Nanobody edits at the interface with a DUF2190 family protein

A lone tryptophan is the only aromatic residue in the site examined here, on a DUF2190 family protein from Desulfovibrionaceae. Around it lie short strand segments and loops rich in glycine, serine, valine and aspartate. All structures and binding outcomes below were computed, and none was measured in an assay.

Target sequence: MAQNHICKGKVLDWTNGTGSDVLSGQAVVVGSIFAVALGDIADGESGVLSISEVYALPKAAEALTQGAKVYWDVDGDPKNGVVGSGALTATALNNVYTGVVMNAAVADAETVNVKINA

Starting nanobody sequence: QVKLQQSGGGLVQPGGSLRLSCAASESIISNYPVGWYRQAPGNQRELVATIAKDGRTKYADSVKGRFTISRDNAKNTVYLQMNNLEPGDTAVYYCNLHPSGLNLYGGLYWGQGTQVTVSS

Co-folded model of the target and the binder:
């Protein structure tokens, strides 16, 4: 283990300054890092975000192949979901890199399994 | 803590109209996309109308042209105008605010539900 090793880097300590409560399983973007809240984090409080592992996340109405890079469109339209609530897409422009697709998902699928920050 | 207060349901004859309201704290309405869902007895909850922060809307085919979702940010309220109601529209209707990134039903901020009954 190198002398400059700190931790495995699987989680991020984070103080919620968004003005709204963040709920367990909610996507949180910290700078350029895509994260998933591991528990409820009230506005003004601190909690833990996951920045690793595989999550089922809402996707746009497009097919996604295994190993494809996906990006979080914060205003995206999830398949069969509320318009503008956020969705993964293969389109990188103006979206936040999220990770890679673990299992192919057809266009009609509502979610896709993504290894985040891979 | 977010609270959603629904109103406007009831009993109506076929062809009639109702307007459902869903009021939230002011800090919430401008920050969240909103969905209206309905659930008839024995059925799964279905999404019938949505409105994004930027005003884009989408409707289920079964209600398209008859239902209109709208938002009044000054009153911190979302509406569902339901026209030409049919017996198949009978259900409990729920509003929902969607925090970004939550899966499937997404939002944890649900209204309490309001019964709409369409019968002659």

Residues are numbered sequentially along each chain, without an antibody numbering scheme. In the starting model, the nanobody's CDR1, CDR2 and framework Leu47 gathered around the target's Gly81–Ser85 loop, with CDR2 also reaching target Asp75 and Asp77. CDR3 extended across target Gly25 and Gln26. Each mutant was made from the best design so far and compared with it, and edited positions always belong to the nanobody.

The Gly35→Arg mutant, modelled with the target, was seemingly a far weaker binder. Gly35 of CDR1 had only grazed target Val82, and with arginine there no reliable complex emerged. The glycine probably left room for the target loop that a long, charged side chain would fill.

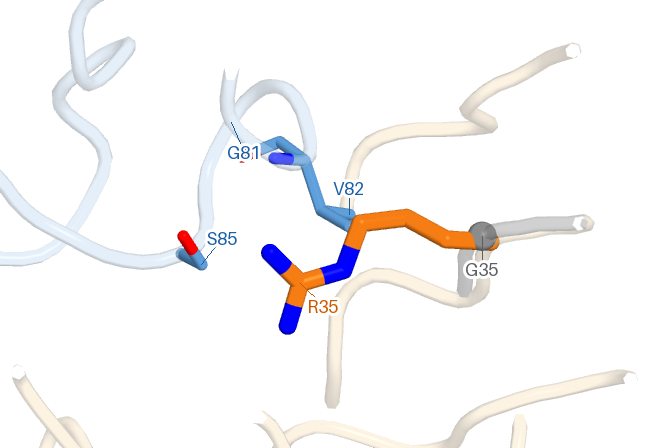
Gly35→Arg laid onto the earlier pose near target Gly81, Val82 and Ser85, with the old side chain gray, the new one orange and target residues blue. Each close-up shows one of several predicted models, with close polar atoms joined by dashes; the text follows the consensus of the predictions, so the two can differ.

For Leu104→Arg, predicted affinity went up, and the edit was kept. This CDR3 leucine had only brushed target Thr111, whereas arginine formed a salt bridge with target Glu110. Nanobody Ser100 also gained a backbone hydrogen bond with target Ala27, and Leu102 reached target Leu23. Pairing opposite charges may have steadied the whole loop.

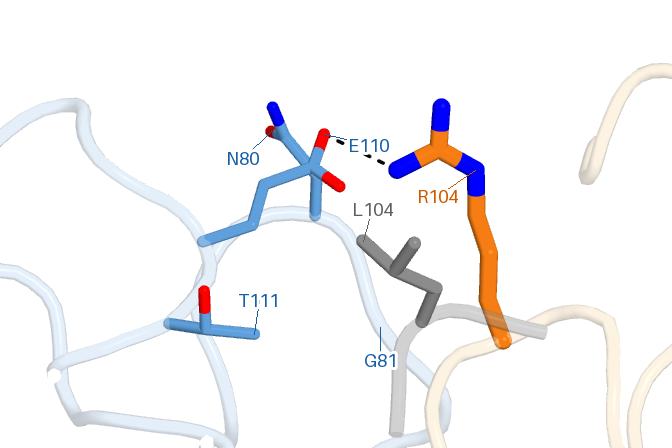
Leu104→Arg beside target Glu110 and Thr111.

Following Leu102→Pro, predicted binding was reduced. Leucine, in CDR3, had rested against target Leu23, Gly25 and Gln26; proline kept Gly25 and met Leu57 instead of the others. The Arg104 salt bridge was lost, as was the hydrogen bond from nanobody Thr50 to target Val83. The short, rigid ring probably altered how the loop lay.

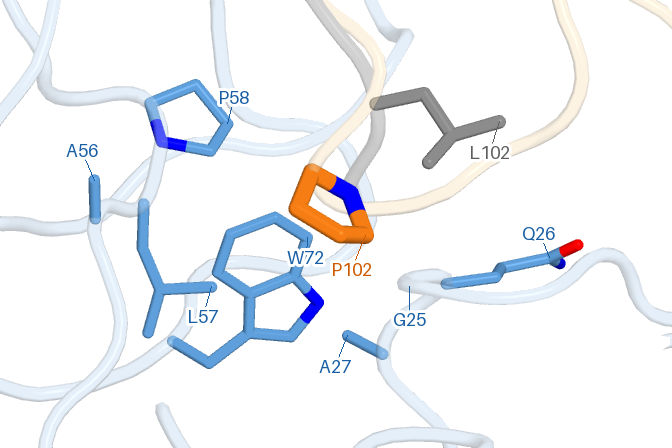
Leu102→Pro among target Gly25, Gln26 and Leu57.

Introducing Ser100→Gln produced no real shift in predicted binding, and serine was retained. Glutamine preserved this CDR3 position's backbone bond with target Ala27, added contact with Trp72, Val74 and Ser85, and hydrogen-bonded to the Val74 backbone. There was evidently room for it, but the added contacts alone brought no advantage.

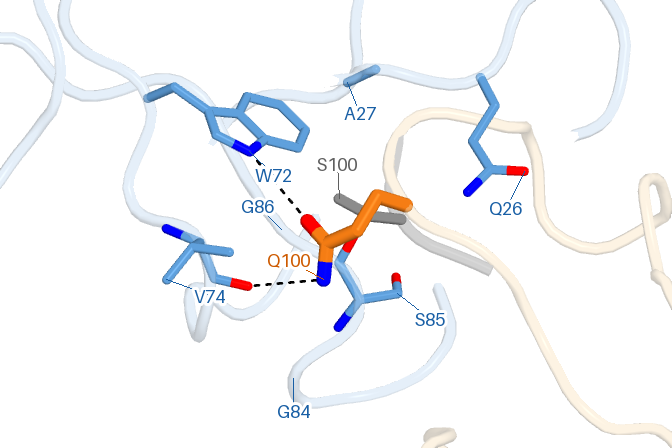
Ser100→Gln near target Ala27, Trp72, Val74 and Ser85.

According to the structural model, Pro33→Ile decreased binding. Like the CDR1 proline, isoleucine lay against target Gly84 and Ser85, but it also reached Val82, with which nanobody Leu47 and Thr50 lost contact. CDR3 gained backbone bonds, yet nanobody Asp54 came close to the similarly charged target Asp75. The branched side chain may have crowded its neighbours off the loop.

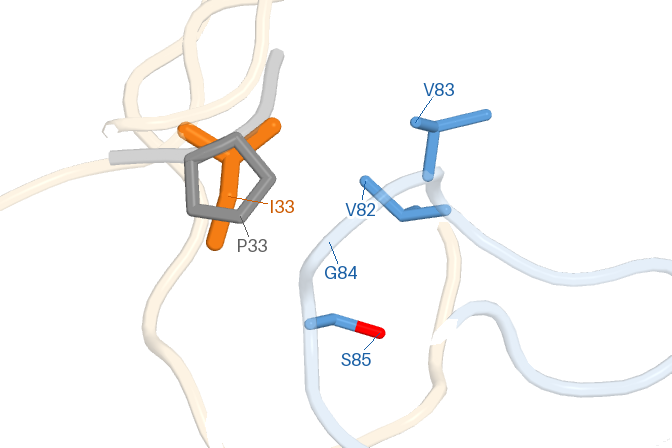
Pro33→Ile against target Val82, Gly84 and Ser85.

The Lys58→Arg mutant was predicted to bind about as tightly as the best design so far, and was not adopted. Both side chains, projecting from CDR2, lay along target Val83. Arginine added a hydrogen bond to the backbone of target Pro78, apparently too little to matter by itself.

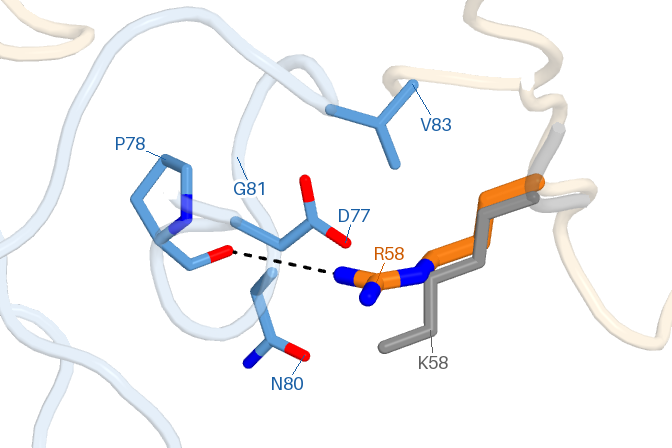
Lys58→Arg beside target Pro78 and Val83.

Ala52→Phe gave what appeared in the model to be a much weaker binder. The CDR2 alanine had sat directly against target Val83, and the mutant could not be placed with confidence. Although both side chains are hydrophobic, a space suited to a methyl group probably could not hold an aromatic ring.

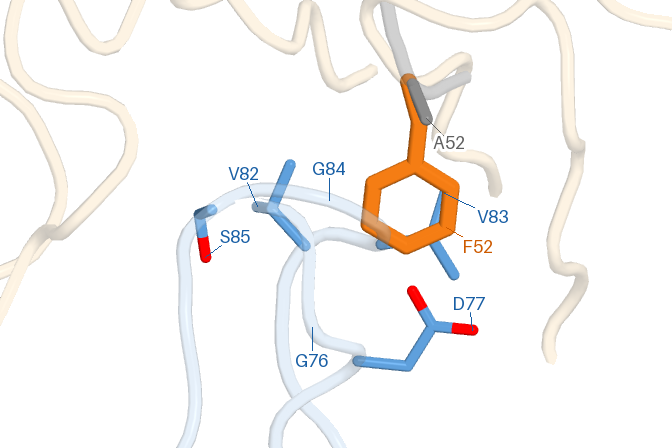
Ala52→Phe laid onto the earlier pose near target Asp77, Val83 and Gly84.

With Ile51→Phe, computed affinity went down. Either residue at this CDR2 position made only marginal contact with target Val83, so direct contacts did not explain the result. The backbone bond between nanobody Ser100 and target Ala27 disappeared, suggesting an indirect effect through the nanobody's own packing.

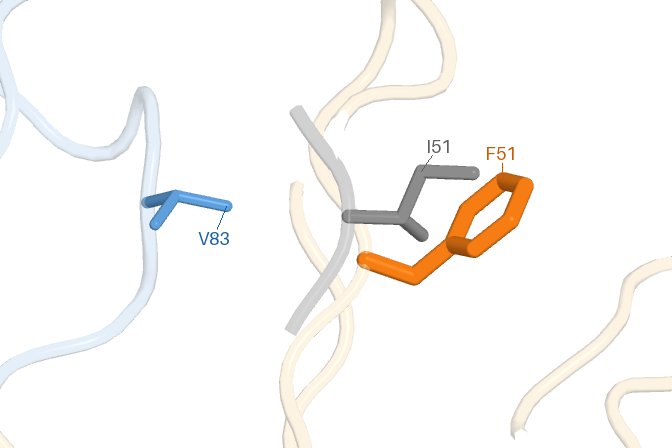
Ile51→Phe near target Val83.

After Thr50→Leu, predicted binding was greatly reduced. This CDR2 threonine had nestled against target Val82 while hydrogen-bonding to the Val83 backbone, and the mutant yielded no dependable pose. Leucine is larger and lacks a hydroxyl, and either difference could have contributed.

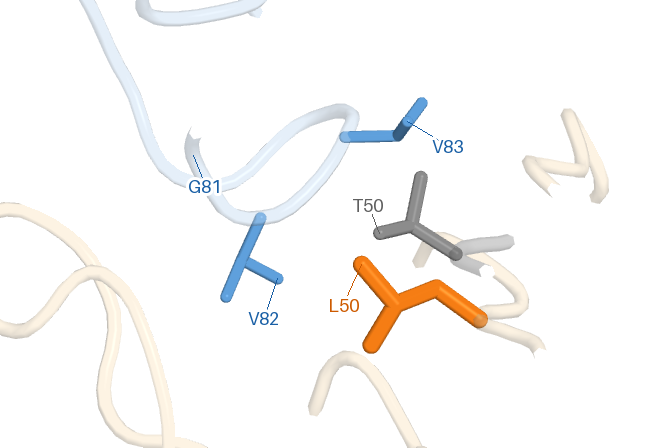
Thr50→Leu beside target Gly81, Val82 and Val83.

Introducing His98→Leu/Pro99→Ser/Leu102→Ile brought a steep decline in predicted binding. In CDR3, His98 had contacted target Val82 and Ser85, Pro99 had met Gln26, and Leu102 had covered Leu23, Gly25 and Gln26. No trustworthy complex remained, and the loss could not be assigned to any one edit.

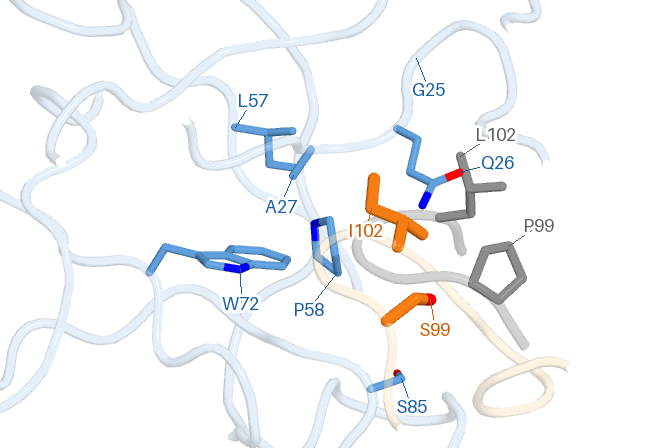
Leu102→Ile and Pro99→Ser near target Gly25, Gln26, Leu57 and Ser85.

In the structural model, Gly101→Arg weakened binding. The CDR3 glycine had shared a backbone hydrogen bond with target Ser85, whereas arginine found no stable partner. The pose shifted, and nanobody Pro99, Ser100 and Leu102 lost their contacts with target Gln26, Ala27 and Leu23, respectively. Such a close backbone approach probably depended on having no side chain.

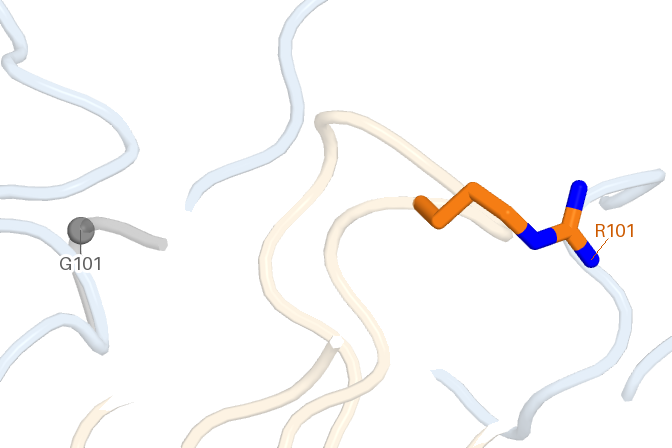
Gly101→Arg with the old binder laid onto the new pose and no target residue close enough to draw.

The Ser100→Tyr/Gly107→Asp/Tyr109→Val mutant was predicted to bind less tightly than the best design so far. Tyr100 kept the backbone bond with target Ala27 and leaned on Val74 and Ser85, while the other edited CDR3 positions remained peripheral. Nanobody Asn103 gained contact with target Pro58, but Leu47 left target Gly81 and Val82, and Thr50 lost its hydrogen bond. That looser hold may explain the decline, though no single edit could be blamed.

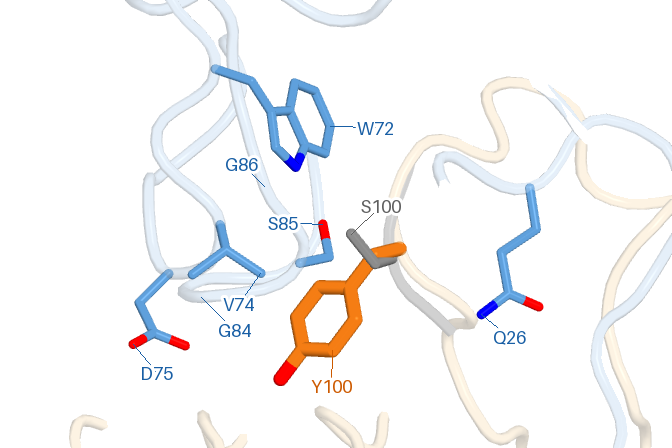
Ser100→Tyr near target Trp72, Val74 and Ser85.

The Tyr32→His/Lys58→Arg/Ser100→Gln mutant was seemingly a stronger binder in the model, and all three edits were carried forward. His32 of CDR1 preserved tyrosine's hydrogen bond to target Ser20. Arg58 bonded to the backbone of target Pro78 and Gly81, and Gln100 to Trp72 and the backbone of Val74 and Ser85. Nanobody Tyr109 also engaged target Asp21. Since the arginine and glutamine had each been neutral alone and the histidine was never tried separately, the gain could be credited only to the combination.

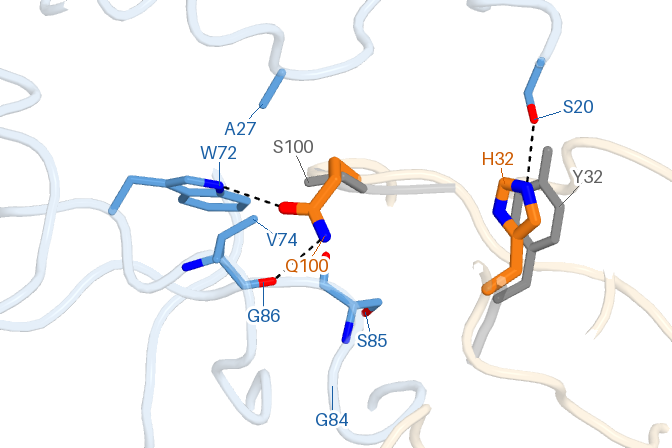
Ser100→Gln and Tyr32→His with target Ser20, Trp72, Val74 and Ser85.

For Thr50→Val, predicted affinity fell. Valine touched target Val83 but lost threonine's hydrogen bond and its contact with Val82. Nanobody Pro33 and Leu47 also lost contacts with that loop, despite gains elsewhere, including a salt bridge from Arg58 to target Asp77. Because valine nearly matches threonine in shape, this result and the leucine one pointed to the hydroxyl as important.

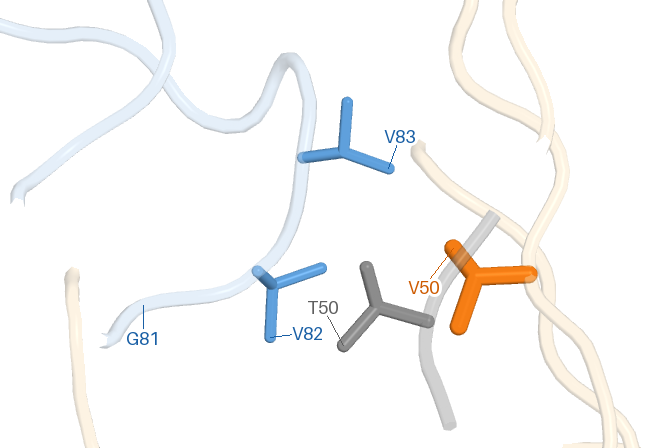
Thr50→Val beside target Val82 and Val83.

Following Arg56→Trp, predicted binding was sharply reduced. The CDR2 arginine had formed a salt bridge with target Asp77 and a hydrogen bond to the Asp75 backbone, and without it the model settled on no credible arrangement. A bulky, uncharged ring was presumably a poor match for this acidic patch.

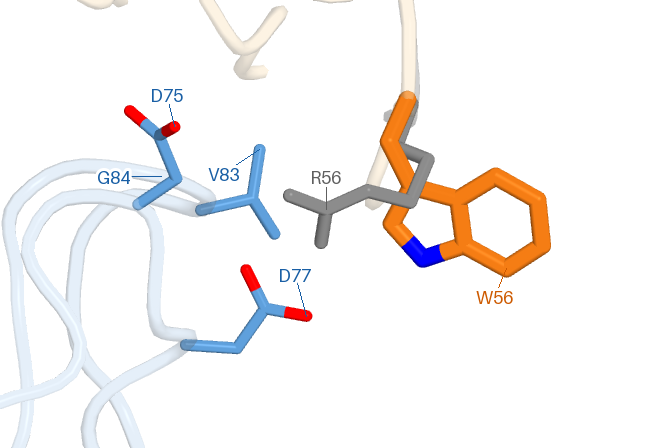
Arg56→Trp near target Asp75 and Asp77.

Introducing Pro99→Tyr led to a large decline in computed binding. Tyrosine kept proline's contact with target Gln26 and added contact and a hydrogen bond with Ser20, but the backbone bond between nanobody Gly101 and target Ser85 was lost. Proline may have held CDR3 in a shape worth more than the new contacts.

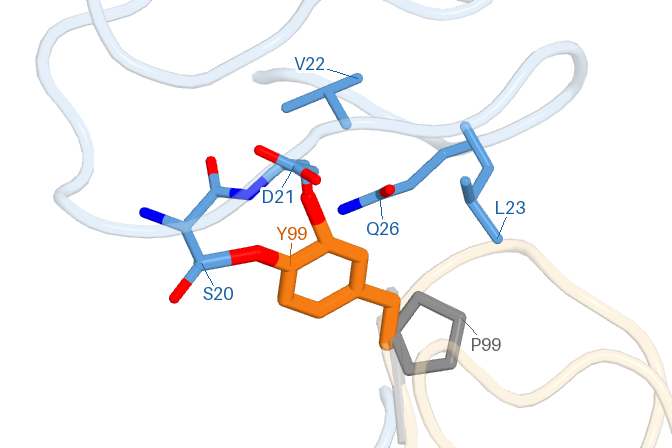
Pro99→Tyr beside target Ser20 and Gln26.

According to the model, Lys53→Gly/Gly101→Asn/Leu108→Met greatly decreased binding. Lys53 of CDR2 had paired with target Asp75, while in CDR3 Gly101 had bonded to target Ser85 and Leu108 had rested on Asp21 and Leu23. The mutant had no convincing pose. Losing the salt bridge and again adding a side chain at position 101 were plausible but inseparable causes.

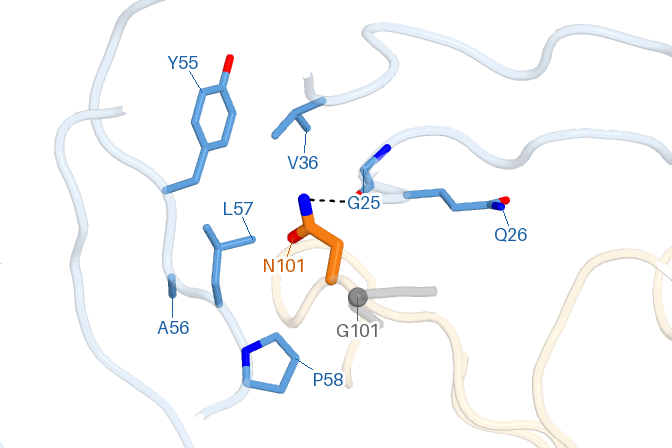
Gly101→Asn near target Gly25, Gln26 and Leu57.

The Gln100→Leu/Leu102→Gly/Tyr109→Asn mutant was predicted to bind far less tightly than the best design so far. Leu100 replaced glutamine's network around target Trp72 with only a backbone bond to Gln26. Gly102 merely skimmed the surface that leucine had covered, and Asn109 lost hold of target Asp21. A new backbone bond from nanobody Gly101 to target Ala27 apparently could not offset these combined CDR3 losses.

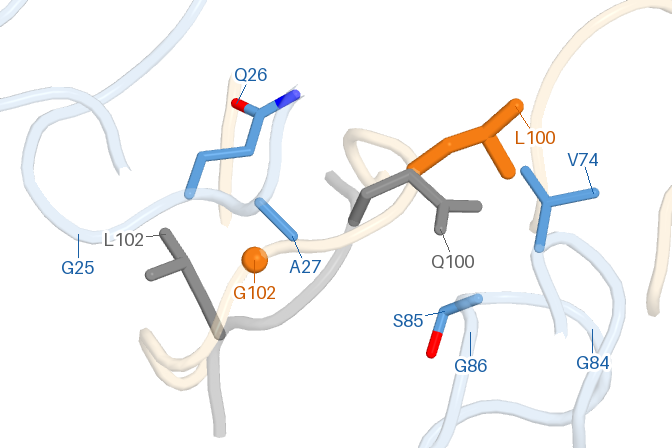
Gln100→Leu and Leu102→Gly near target Gly25, Gln26, Val74 and Ser85.

The Gly106→Ser mutant, modelled with the target, was seemingly a stronger binder, and the edit was kept. Neither residue at this CDR3 position made lasting target contact, and nanobody Leu47 lost its touch on target Gly81. The contacts did not explain the gain, although serine may have restrained a flexible loop.

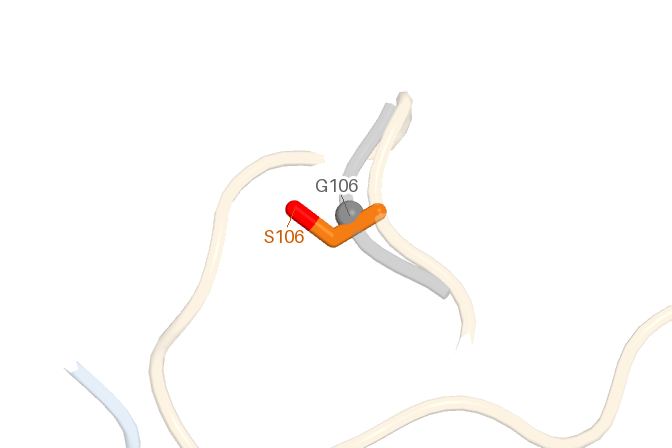
Gly106→Ser, with no target residue close enough to draw.

The best design overall thus carried Tyr32→His/Lys58→Arg/Ser100→Gln/Leu104→Arg/Gly106→Ser. It was predicted to bind far better than the starting nanobody, with a confidently modelled interface.

Final nanobody sequence: QVKLQQSGGGLVQPGGSLRLSCAASESIISNHPVGWYRQAPGNQRELVATIAKDGRTRYADSVKGRFTISRDNAKNTVYLQMNNLEPGDTAVYYCNLHPQGLNRYSGLYWGQGTQVTVSS

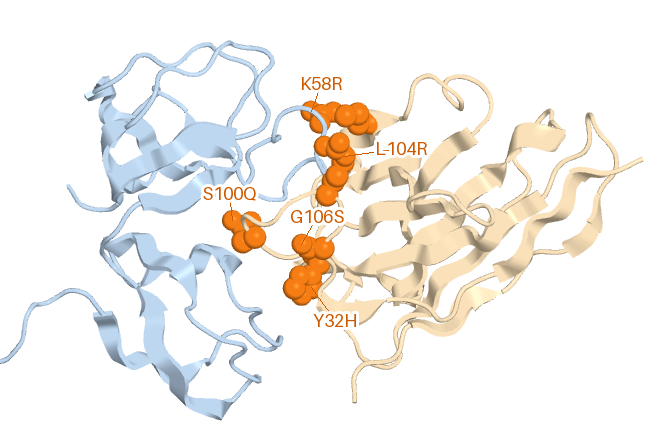
The whole final complex, with the target pale blue, the nanobody pale orange and side chains that differ from the start shown as orange spheres.

Taken together, the predictions favored a close fit around the target's Val82–Ser85 stretch, with compact nanobody residues at Pro33, Gly35 and Ala52 and a hydroxyl at Thr50 for the target backbone. They favored positive side chains facing the target's acids: nanobody Lys53 at Asp75, Arg56 at Asp77 and Arg104 at Glu110. In CDR3, they favored Pro99 and Gly101, probably for loop shape, hydrophobic Leu102 over target Leu23, Gly25 and Gln26, and serine at position 106. Polar Gln100 beside target Trp72 was favored only in company with nanobody His32 and Arg58. The changes to avoid were added bulk against the valine loop, removal of the Thr50 hydroxyl or the Arg56 charge, and replacements at positions 99, 101 and 102, where even fresh contacts did not make up for those lost.